Target, a Bacteroidales lysozyme: MSRWILSVALLLSAGPIRAQDARFESAVTCIKRYEGMHDHRHLPYVGYGHKLLLGESFPAMTEKLADSLLRADLRKKCAVFRRFGADSLLLGVLAYNVGEYRLLGYGTQPKSRLVRKLEAGDRDIHSEYTAFCHYKGKAVSSIRRRREEEFKILFIK

Starting minibinder, 87 residues: MSEELIEKMKEFLTEEHGATEEELEKFIEKLEEAKEKNKGADLLVQRQAYLKAFNEFLISKGWTEEDLENYDYDPFNEIVMEMEEEN

Predicted complex (target, then binder):
């Protein structure tokens, strides 16, 4: 397959794909900033917050591997929220940190107000998004600042 | 592991997970094997071996992979950290 064919294909799709790629890159950068590189004390989490799967192990956690795991995990989380269209990246980033069941509900855990509002077509969600700022039942200002930055960067009006 | 840490681990597993005496003995044996096999390895490698043994225990007690998504590893990690300080 010639280099020219690949070049033409890339050029023809550059507009909206480049904008979406830029938002994804901003999300990755934001996650790396707030997660940091996890060390051995944070198991089962490694890299930039990748939770080890059962049977998974890594003899070393390089930047290249951590980046790859983050991107794969984030794409999976965004896919969970594909039905929310333009909001899928914002929801995927939140779910990367808090888990999709905190948003969608599971068992006795009810669906979040955030998701209920979006399903009803109500996109005035800043308050609901930034309310995901608790650790062990207590609101944490550093987590709230993370939510504010994520929302500022990723929310499309 | 010191006898003090072994008893601390046994108390944790009994109180939090209802471990039987047989289950405790099997787990401690696996944990000691993991420690010996990985002596001198990078701490990330050592900790992964301990985590593997612990996840196998949790699965044997009926935890599913999905249930483990919300498991709080902090108490286990604290005991493992003390174990590393003995070395």
């Amino acid at each position: 397959m010639s280099r020219w064919i690949l070049s033409v294909a890339l050029l023809l799709s550059a507009g909206p794909i480049r904008a979406q790629d830029a938002r994804f890159e901003s999300a990755v950068t934001c996650i790396k900033r707030y997660e940091g590189m996890h060390d051995h004390r944070h198991l089962p989490y490694v890299g930039y917050g990748h939770k080890l799967l059962l049977g998974e192990s890594f003899p070393a956690m390089t930047e290249k591997l951590a980046d790859s795991l983050l991107r794969a995990d984030l794409r999976k989380k965004c896919a969970v929220f594909r039905r929310f269209g333009a909001d899928s990246l914002l929801l995927g980033v939140l779910a990367y940190n808090v888990g999709e069941y905190r948003l969608l509900g599971y068992g006795t855990q009810p669906k979040s107000r955030l998701v209920r509002k979006l399903e009803a077509g109500d996109r005035d969600i800043h308050s609901e998004y930034t309310a995901f700022c608790h650790y062990k039942g207590k609101a944490v200002s550093s987590i709230r600042r993370r939510r504010e930055e994520e929302f500022k960067i990723l929310f499309i009006k | 592991m010191s006898e003090e840490l072994i008893e601390k681990m046994k108390e944790f597993l009994t109180e939090e997970h209802g471990a039987t005496e047989e289950e405790l003995e099997k787990f401690i044996e696996k944990l000691e094997e993991a420690k010996e096999k990985n002596k001198g390895a990078d701490l990330l490698v050592q900790r992964q071996a301990y985590l593997k043994a612990f996840n196998e225990f949790l699965i044997s007690k009926g935890w599913t992979e999905e249930d483990l998504e919300n498991y709080d590893y902090d108490p286990f990690n604290e005991i493992v950290m003390e174990m590393e300080e003995e070395n």

The site lay mostly on target loops. One stretch, His40 to Met61, offered nonpolar side chains such as Leu43, Pro44 and Leu54. The rest mixed tyrosines with charges, including Glu100, Tyr101, Tyr106, Tyr135 and Lys136. All structures and all effects on binding were computed, not measured. Each mutant was made from and compared with the parent, the best design so far.

Following R47E and Q48W in helix 3, predicted binding was sharply reduced. Binder Arg47 and Gln48 had hydrogen-bonded to the backbone of target His40 and Phe58, respectively, and both lay against target Leu43. The mutant could not be placed reliably, so either the charge reversal or the bulky indole may have been responsible.

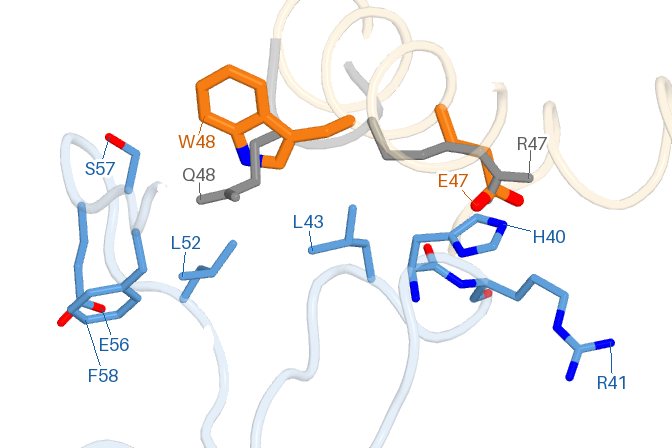
R47E and Q48W overlaid on the parent's pose near target His40, Leu43 and Phe58, with old side chains gray, new ones orange and target residues blue. Dashes in these pictures mark polar contacts in a single prediction; the text counts only contacts that most of the models share.

Relative to the parent, L43P, S60G, E66D and Y73W made a better predicted binder, which became the new parent. In helix 4, Trp73 reached target Leu43 as well as Pro44, plausibly covering more nonpolar surface. Loop residue Asp66 kept a hydrogen bond to target Tyr101 but lost the one to Tyr106. Binder Pro43 and Gly60 made no lasting contact. No single edit could be credited.

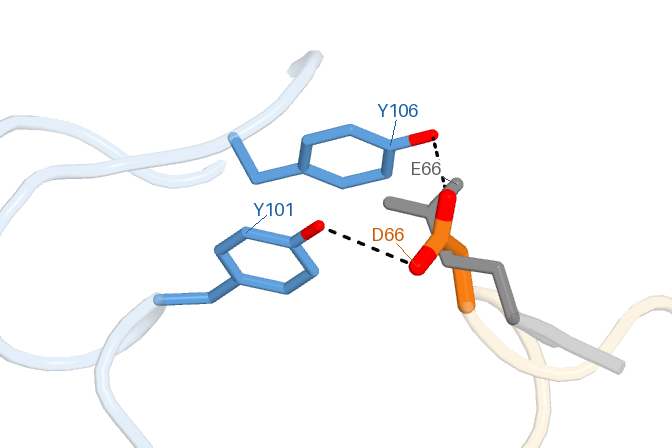
E66D beside target Tyr101 and Tyr106.

Per the model, R47M, I59K, E69K and N70M probably lowered affinity. Binder Lys69 turned a like-charge approach to target Glu100 into a salt bridge. However, the methionines gave up hydrogen bonds to target Arg102 and the Arg41 backbone, and binder Lys59 only grazed target Leu54, where isoleucine had packed. Those losses may have outweighed the new charge pair.

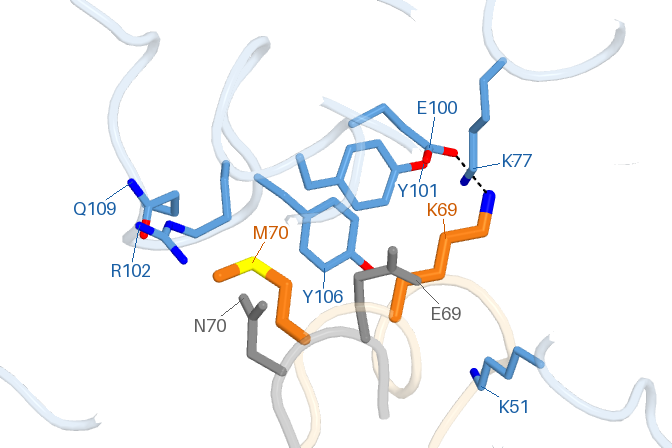
E69K and N70M near target Glu100, Tyr101 and Arg102.

After L44F and V80L, the binder was predicted to hold the target more tightly, and both edits were kept. In helix 3, Leu44 had touched only target Ala60, whereas Phe44 also spread across His40, Val46, Phe58, Pro59 and Met61. Binder position 80 made no stable contact either way, so the ring's fit to this largely nonpolar patch was the likelier cause.

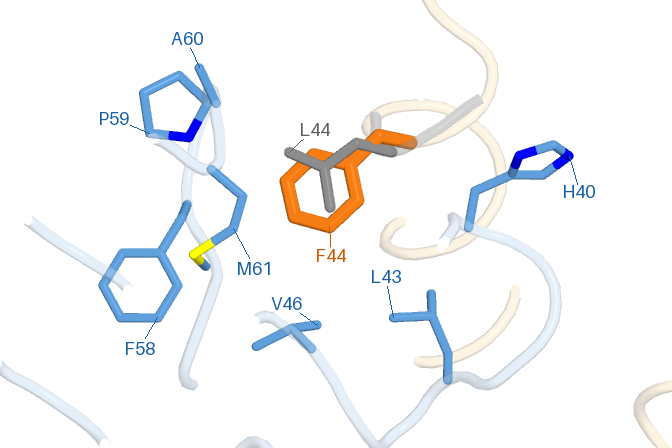
L44F among target His40, Val46, Phe58, Ala60 and Met61.

Benchmarked against the parent, the N77Q and E84D mutant ranked far lower for predicted binding. In helix 4, Gln77 kept the hydrogen bond to the backbone of target Leu43 and added packing, while position 84 stayed marginal. Binder Glu65 lost target Leu53, but the contacts did not explain so large a drop.

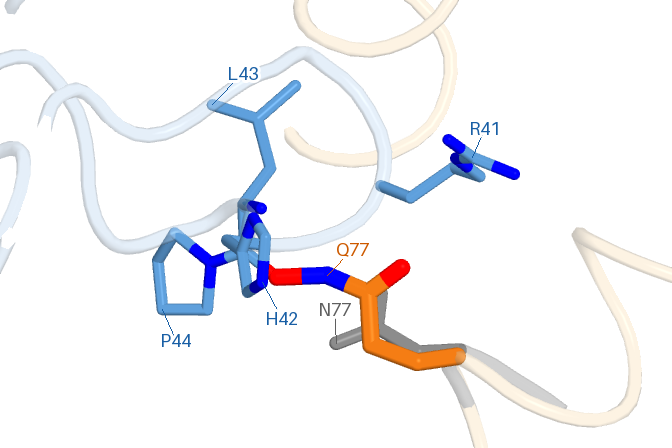
N77Q beside target Leu43 and Pro44.

Following the loop edits E65Q and E69D, modelled binding was reduced. Binder Gln65 lost target Leu53 and the hydrogen bond to the Leu54 backbone. Binder Asp69 traded contacts with target Lys77 and Gly99 to Tyr101 for a salt bridge with Lys51. Neighbouring hydrogen bonds to target Tyr101 and Tyr106 also disappeared, suggesting that the loop had shifted.

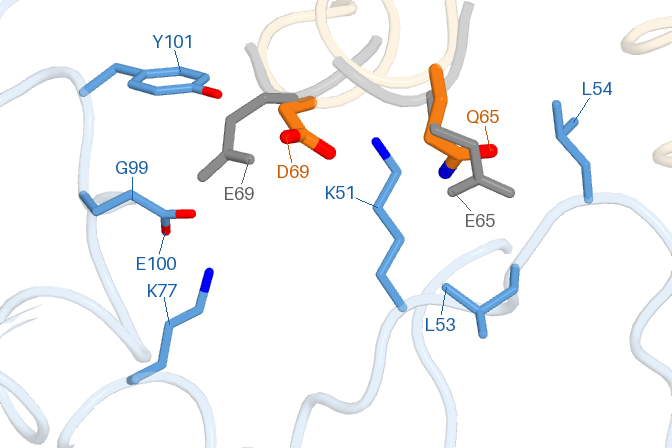
E65Q and E69D near target Lys51, Leu54, Lys77 and Glu100.

Relative to the parent, P43L, E65T, D67I and L68G made a much poorer predicted binder, with no dependable placement. The parent's loop residues Glu65, Asp67 and Leu68 had hydrogen-bonded to target Leu54, Tyr106 and Lys51, respectively. Removing the carboxylates while adding a flexible glycine may have loosened that loop.

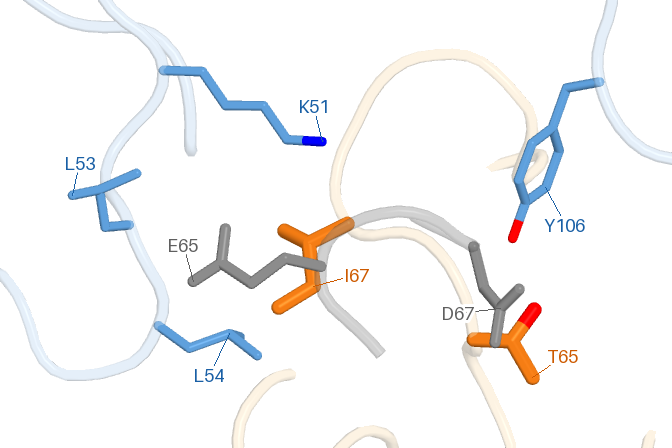
E65T and D67I overlaid on the parent's pose near target Leu53, Leu54 and Tyr106.

Per the model, E29K and W63Y probably left affinity about the same, and the parent was retained. Neither position, in helix 2 and the loop respectively, engaged the target steadily before or after. Binder Phe44 and Leu51 picked up contact with target Leu43 to no evident benefit.

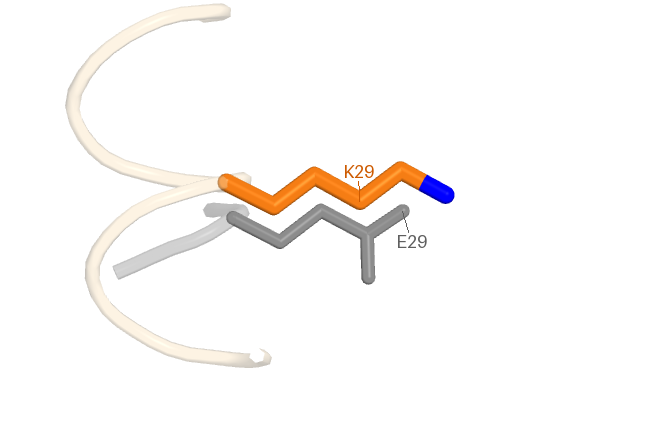
E29K, with no target residue close enough to draw.

After E69D and M81Q, the binder was expected to hold on more tightly, and this mutant became the parent. Binder Asp69 stayed against target Tyr101 and near Glu100, but lost the salt bridge to target Lys77 and the hydrogen bond to the Glu100 backbone. Binder position 81 still only brushed target Arg41, so the contacts left the gain unexplained. E69D had fared worse alongside E65Q, showing that the accompanying edit mattered.

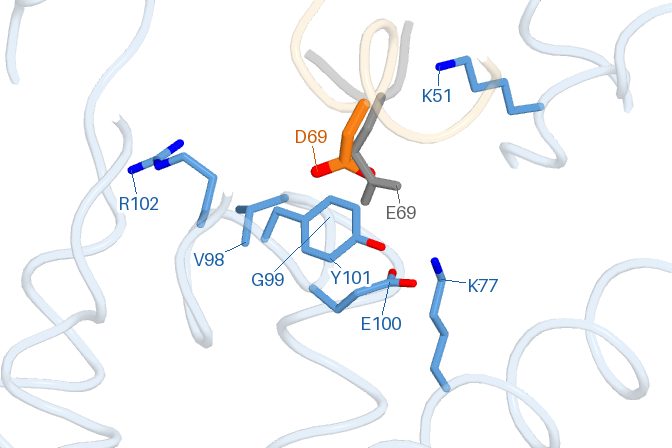
E69D near target Lys77, Glu100 and Tyr101.

Benchmarked against the parent, the D67Y and D69Y mutant ranked lower for computed binding. Binder Tyr69 found the backbone of target Gly99, but Tyr67 gave up the hydrogen bond to target Tyr106. Nearby bonds to target Leu54 and Tyr101 went too, as though the loop accommodated the large rings poorly.

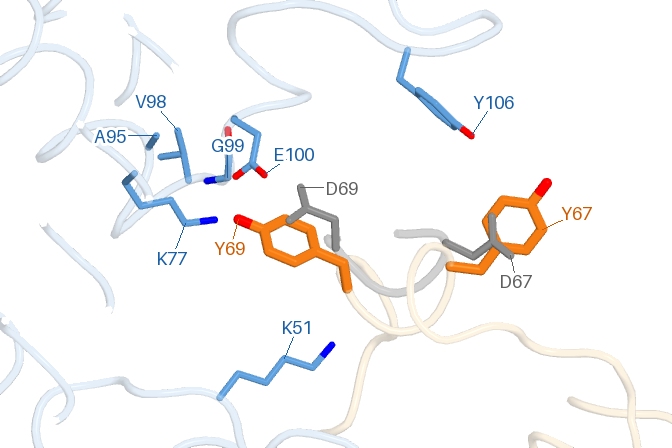
D67Y and D69Y near target Gly99, Glu100 and Tyr106.

Following F44L and D69S, predicted binding was reduced. Binder Leu44 reached only target His40 and Ala60 within the patch that phenylalanine had covered, and binder Ser69 scarcely met target Lys51 and Tyr101. This fitted the earlier gain with Phe44, although neither mutant isolated that position.

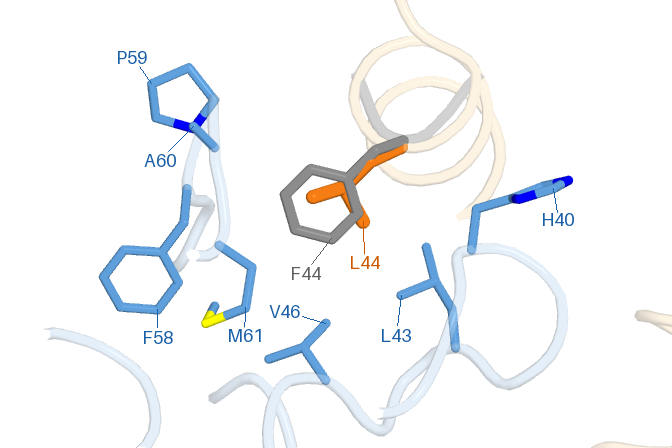
F44L among target His40, Val46, Phe58 and Ala60.

Relative to the parent, F44Y, Q48A, D67L and E84L gave a far weaker binder in the model, with no trustworthy pose. Binder Ala48 and Leu67 lacked the groups that had hydrogen-bonded to target Phe58 and Tyr106, and Tyr44 would bring a hydroxyl to a mostly nonpolar patch. Any of these could have contributed.

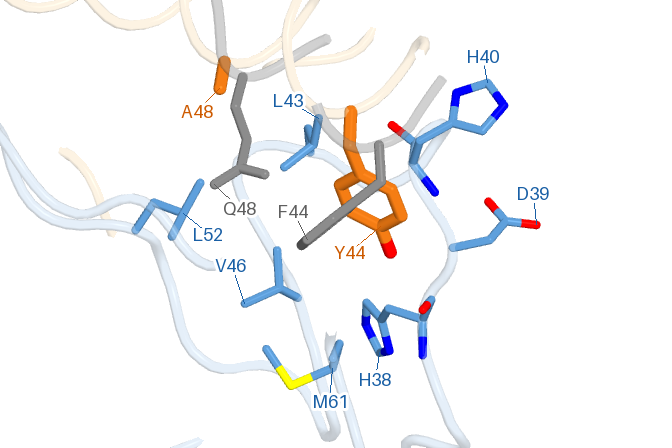
F44Y and Q48A near target His40, Leu43, Val46 and Leu52.

Per the model, R47T and L51V probably lowered affinity greatly. Binder Thr47 still met target His40 and Leu43, and Val51 added target Leu43 and Leu52 to Pro44. However, binder Pro43 and Phe44 both lost target His40, and Phe44 also lost Pro59. Short, beta-branched residues suit helices poorly and may have reseated helix 3.

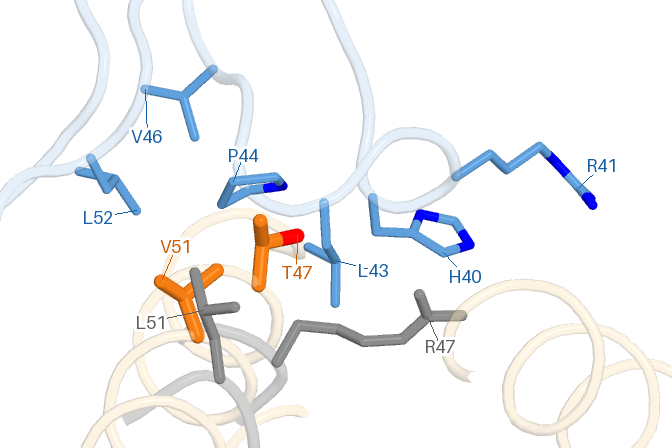
R47T and L51V near target His40, Leu43, Pro44 and Leu52.

After D74P and E84Q in helix 4, the predicted hold was far looser, and no convincing complex emerged. Binder Asp74 had formed a hydrogen bond with target Tyr135 and a salt bridge with Lys136, whereas binder Glu84 was peripheral. Proline could supply neither interaction and may also have distorted the helix.

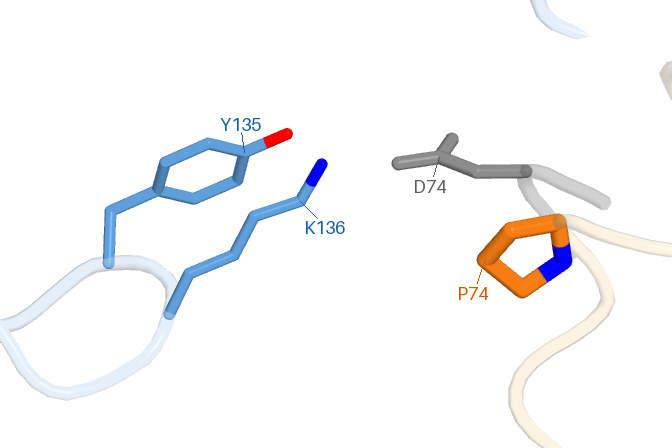
D74P beside target Tyr135 and Lys136.

Benchmarked against the parent, the F44S and N77D mutant ranked far lower for predicted binding, and its position was uncertain. Serine probably left the patch under binder Phe44 uncovered. Aspartate lacks the amide donor through which binder Asn77 may have bonded to the backbone of target Leu43.

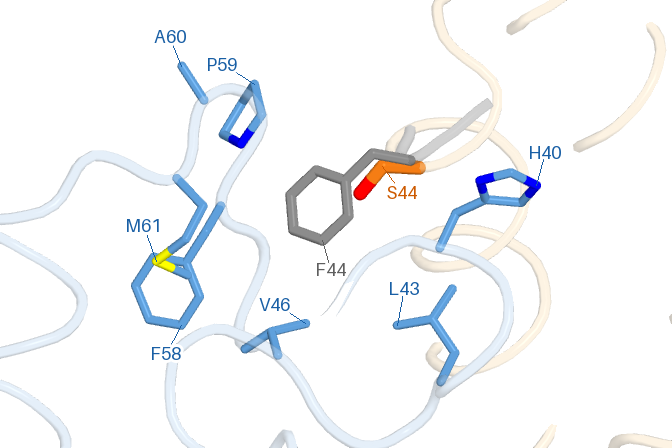
F44S among target His40, Val46, Phe58 and Met61.

Following R47A and E65Q, computed binding was greatly reduced. Binder Ala47 still touched target His40 and Leu43, while Gln65 again lost target Leu53 and the bond to the Leu54 backbone. Binder Asp66 left target Tyr101 and Tyr106, and gains such as a salt bridge from Asp69 to target Lys51 apparently did not compensate.

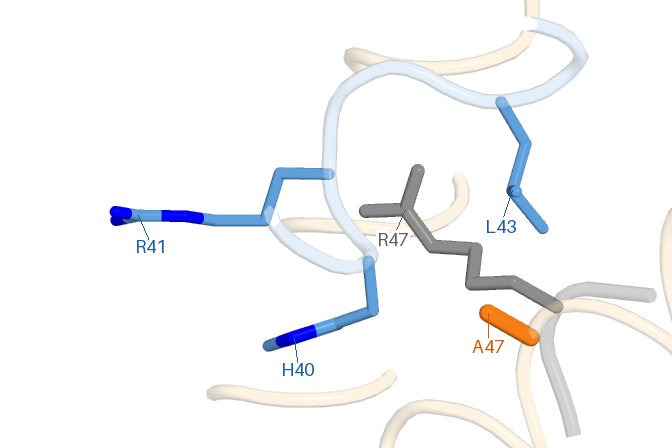
R47A beside target His40, Arg41 and Leu43.

Relative to the parent, Q48K, D69W, N70I and D74Y made a much poorer predicted binder that could not be placed with confidence. The replaced side chains had made polar contacts with target Phe58, Gln109, Tyr135 and Lys136. Losing anchors across the site plausibly explained the drop, though their shares could not be separated.

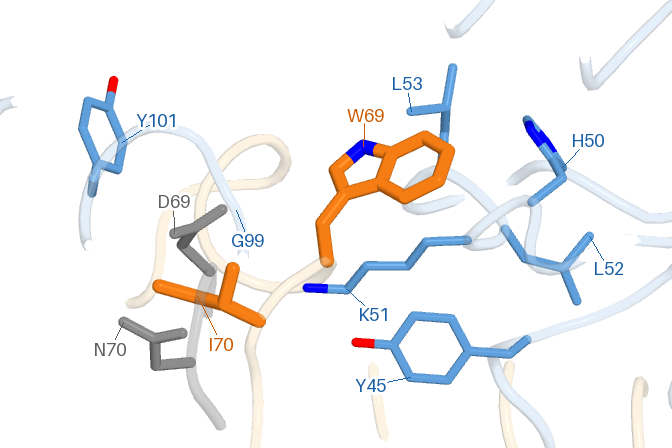
D69W and N70I overlaid on the parent's pose near target Lys51, Gly99 and Tyr101.

The best design carried L43P, L44F, S60G, E66D, E69D, Y73W, V80L and M81Q. It ranked far above the start for predicted binding, with a confidently modelled interface.

Final sequence: MSEELIEKMKEFLTEEHGATEEELEKFIEKLEEAKEKNKGADPFVQRQAYLKAFNEFLIGKGWTEDDLDNYDWDPFNEILQEMEEEN

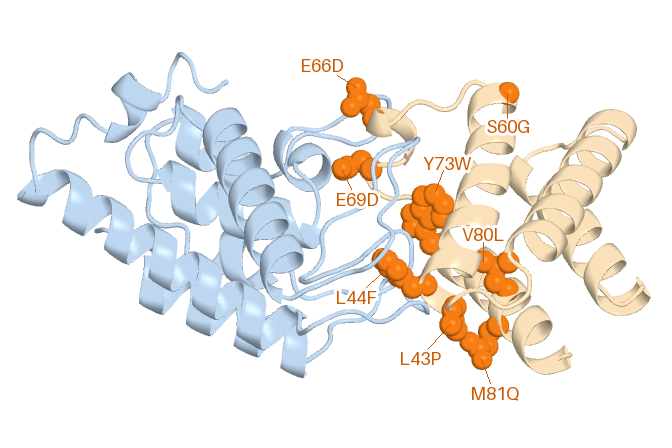
The final complex, with the target pale blue, the binder pale orange and side chains that differ from the start as orange spheres.

In binder helix 3, the predictions favored phenylalanine at 44 for the patch around target Val46 and Phe58, arginine at 47 along target His40 and Leu43, and glutamine at 48 for the target backbone. Nonpolar Leu51 and Ile59 covered target Pro44 and Leu54. In the binder loop, they favored Glu65 at the backbone of target Leu54 and small acidic residues at 66, 67 and 69 beside target Tyr101 and Tyr106. In helix 4, they favored Trp73 on target Pro44, Asp74 facing target Tyr135 and Lys136, and Asn77 at the backbone of target Leu43.

Mutants fared worse in the predictions when they shrank binder position 44, replaced Arg47, Gln48, Glu65, Asp74 or Asn77, or put bulky residues at 67, 69 or 70, and a new salt bridge did not guarantee a gain. Because edits always came in groups, each single-position preference remained an inference.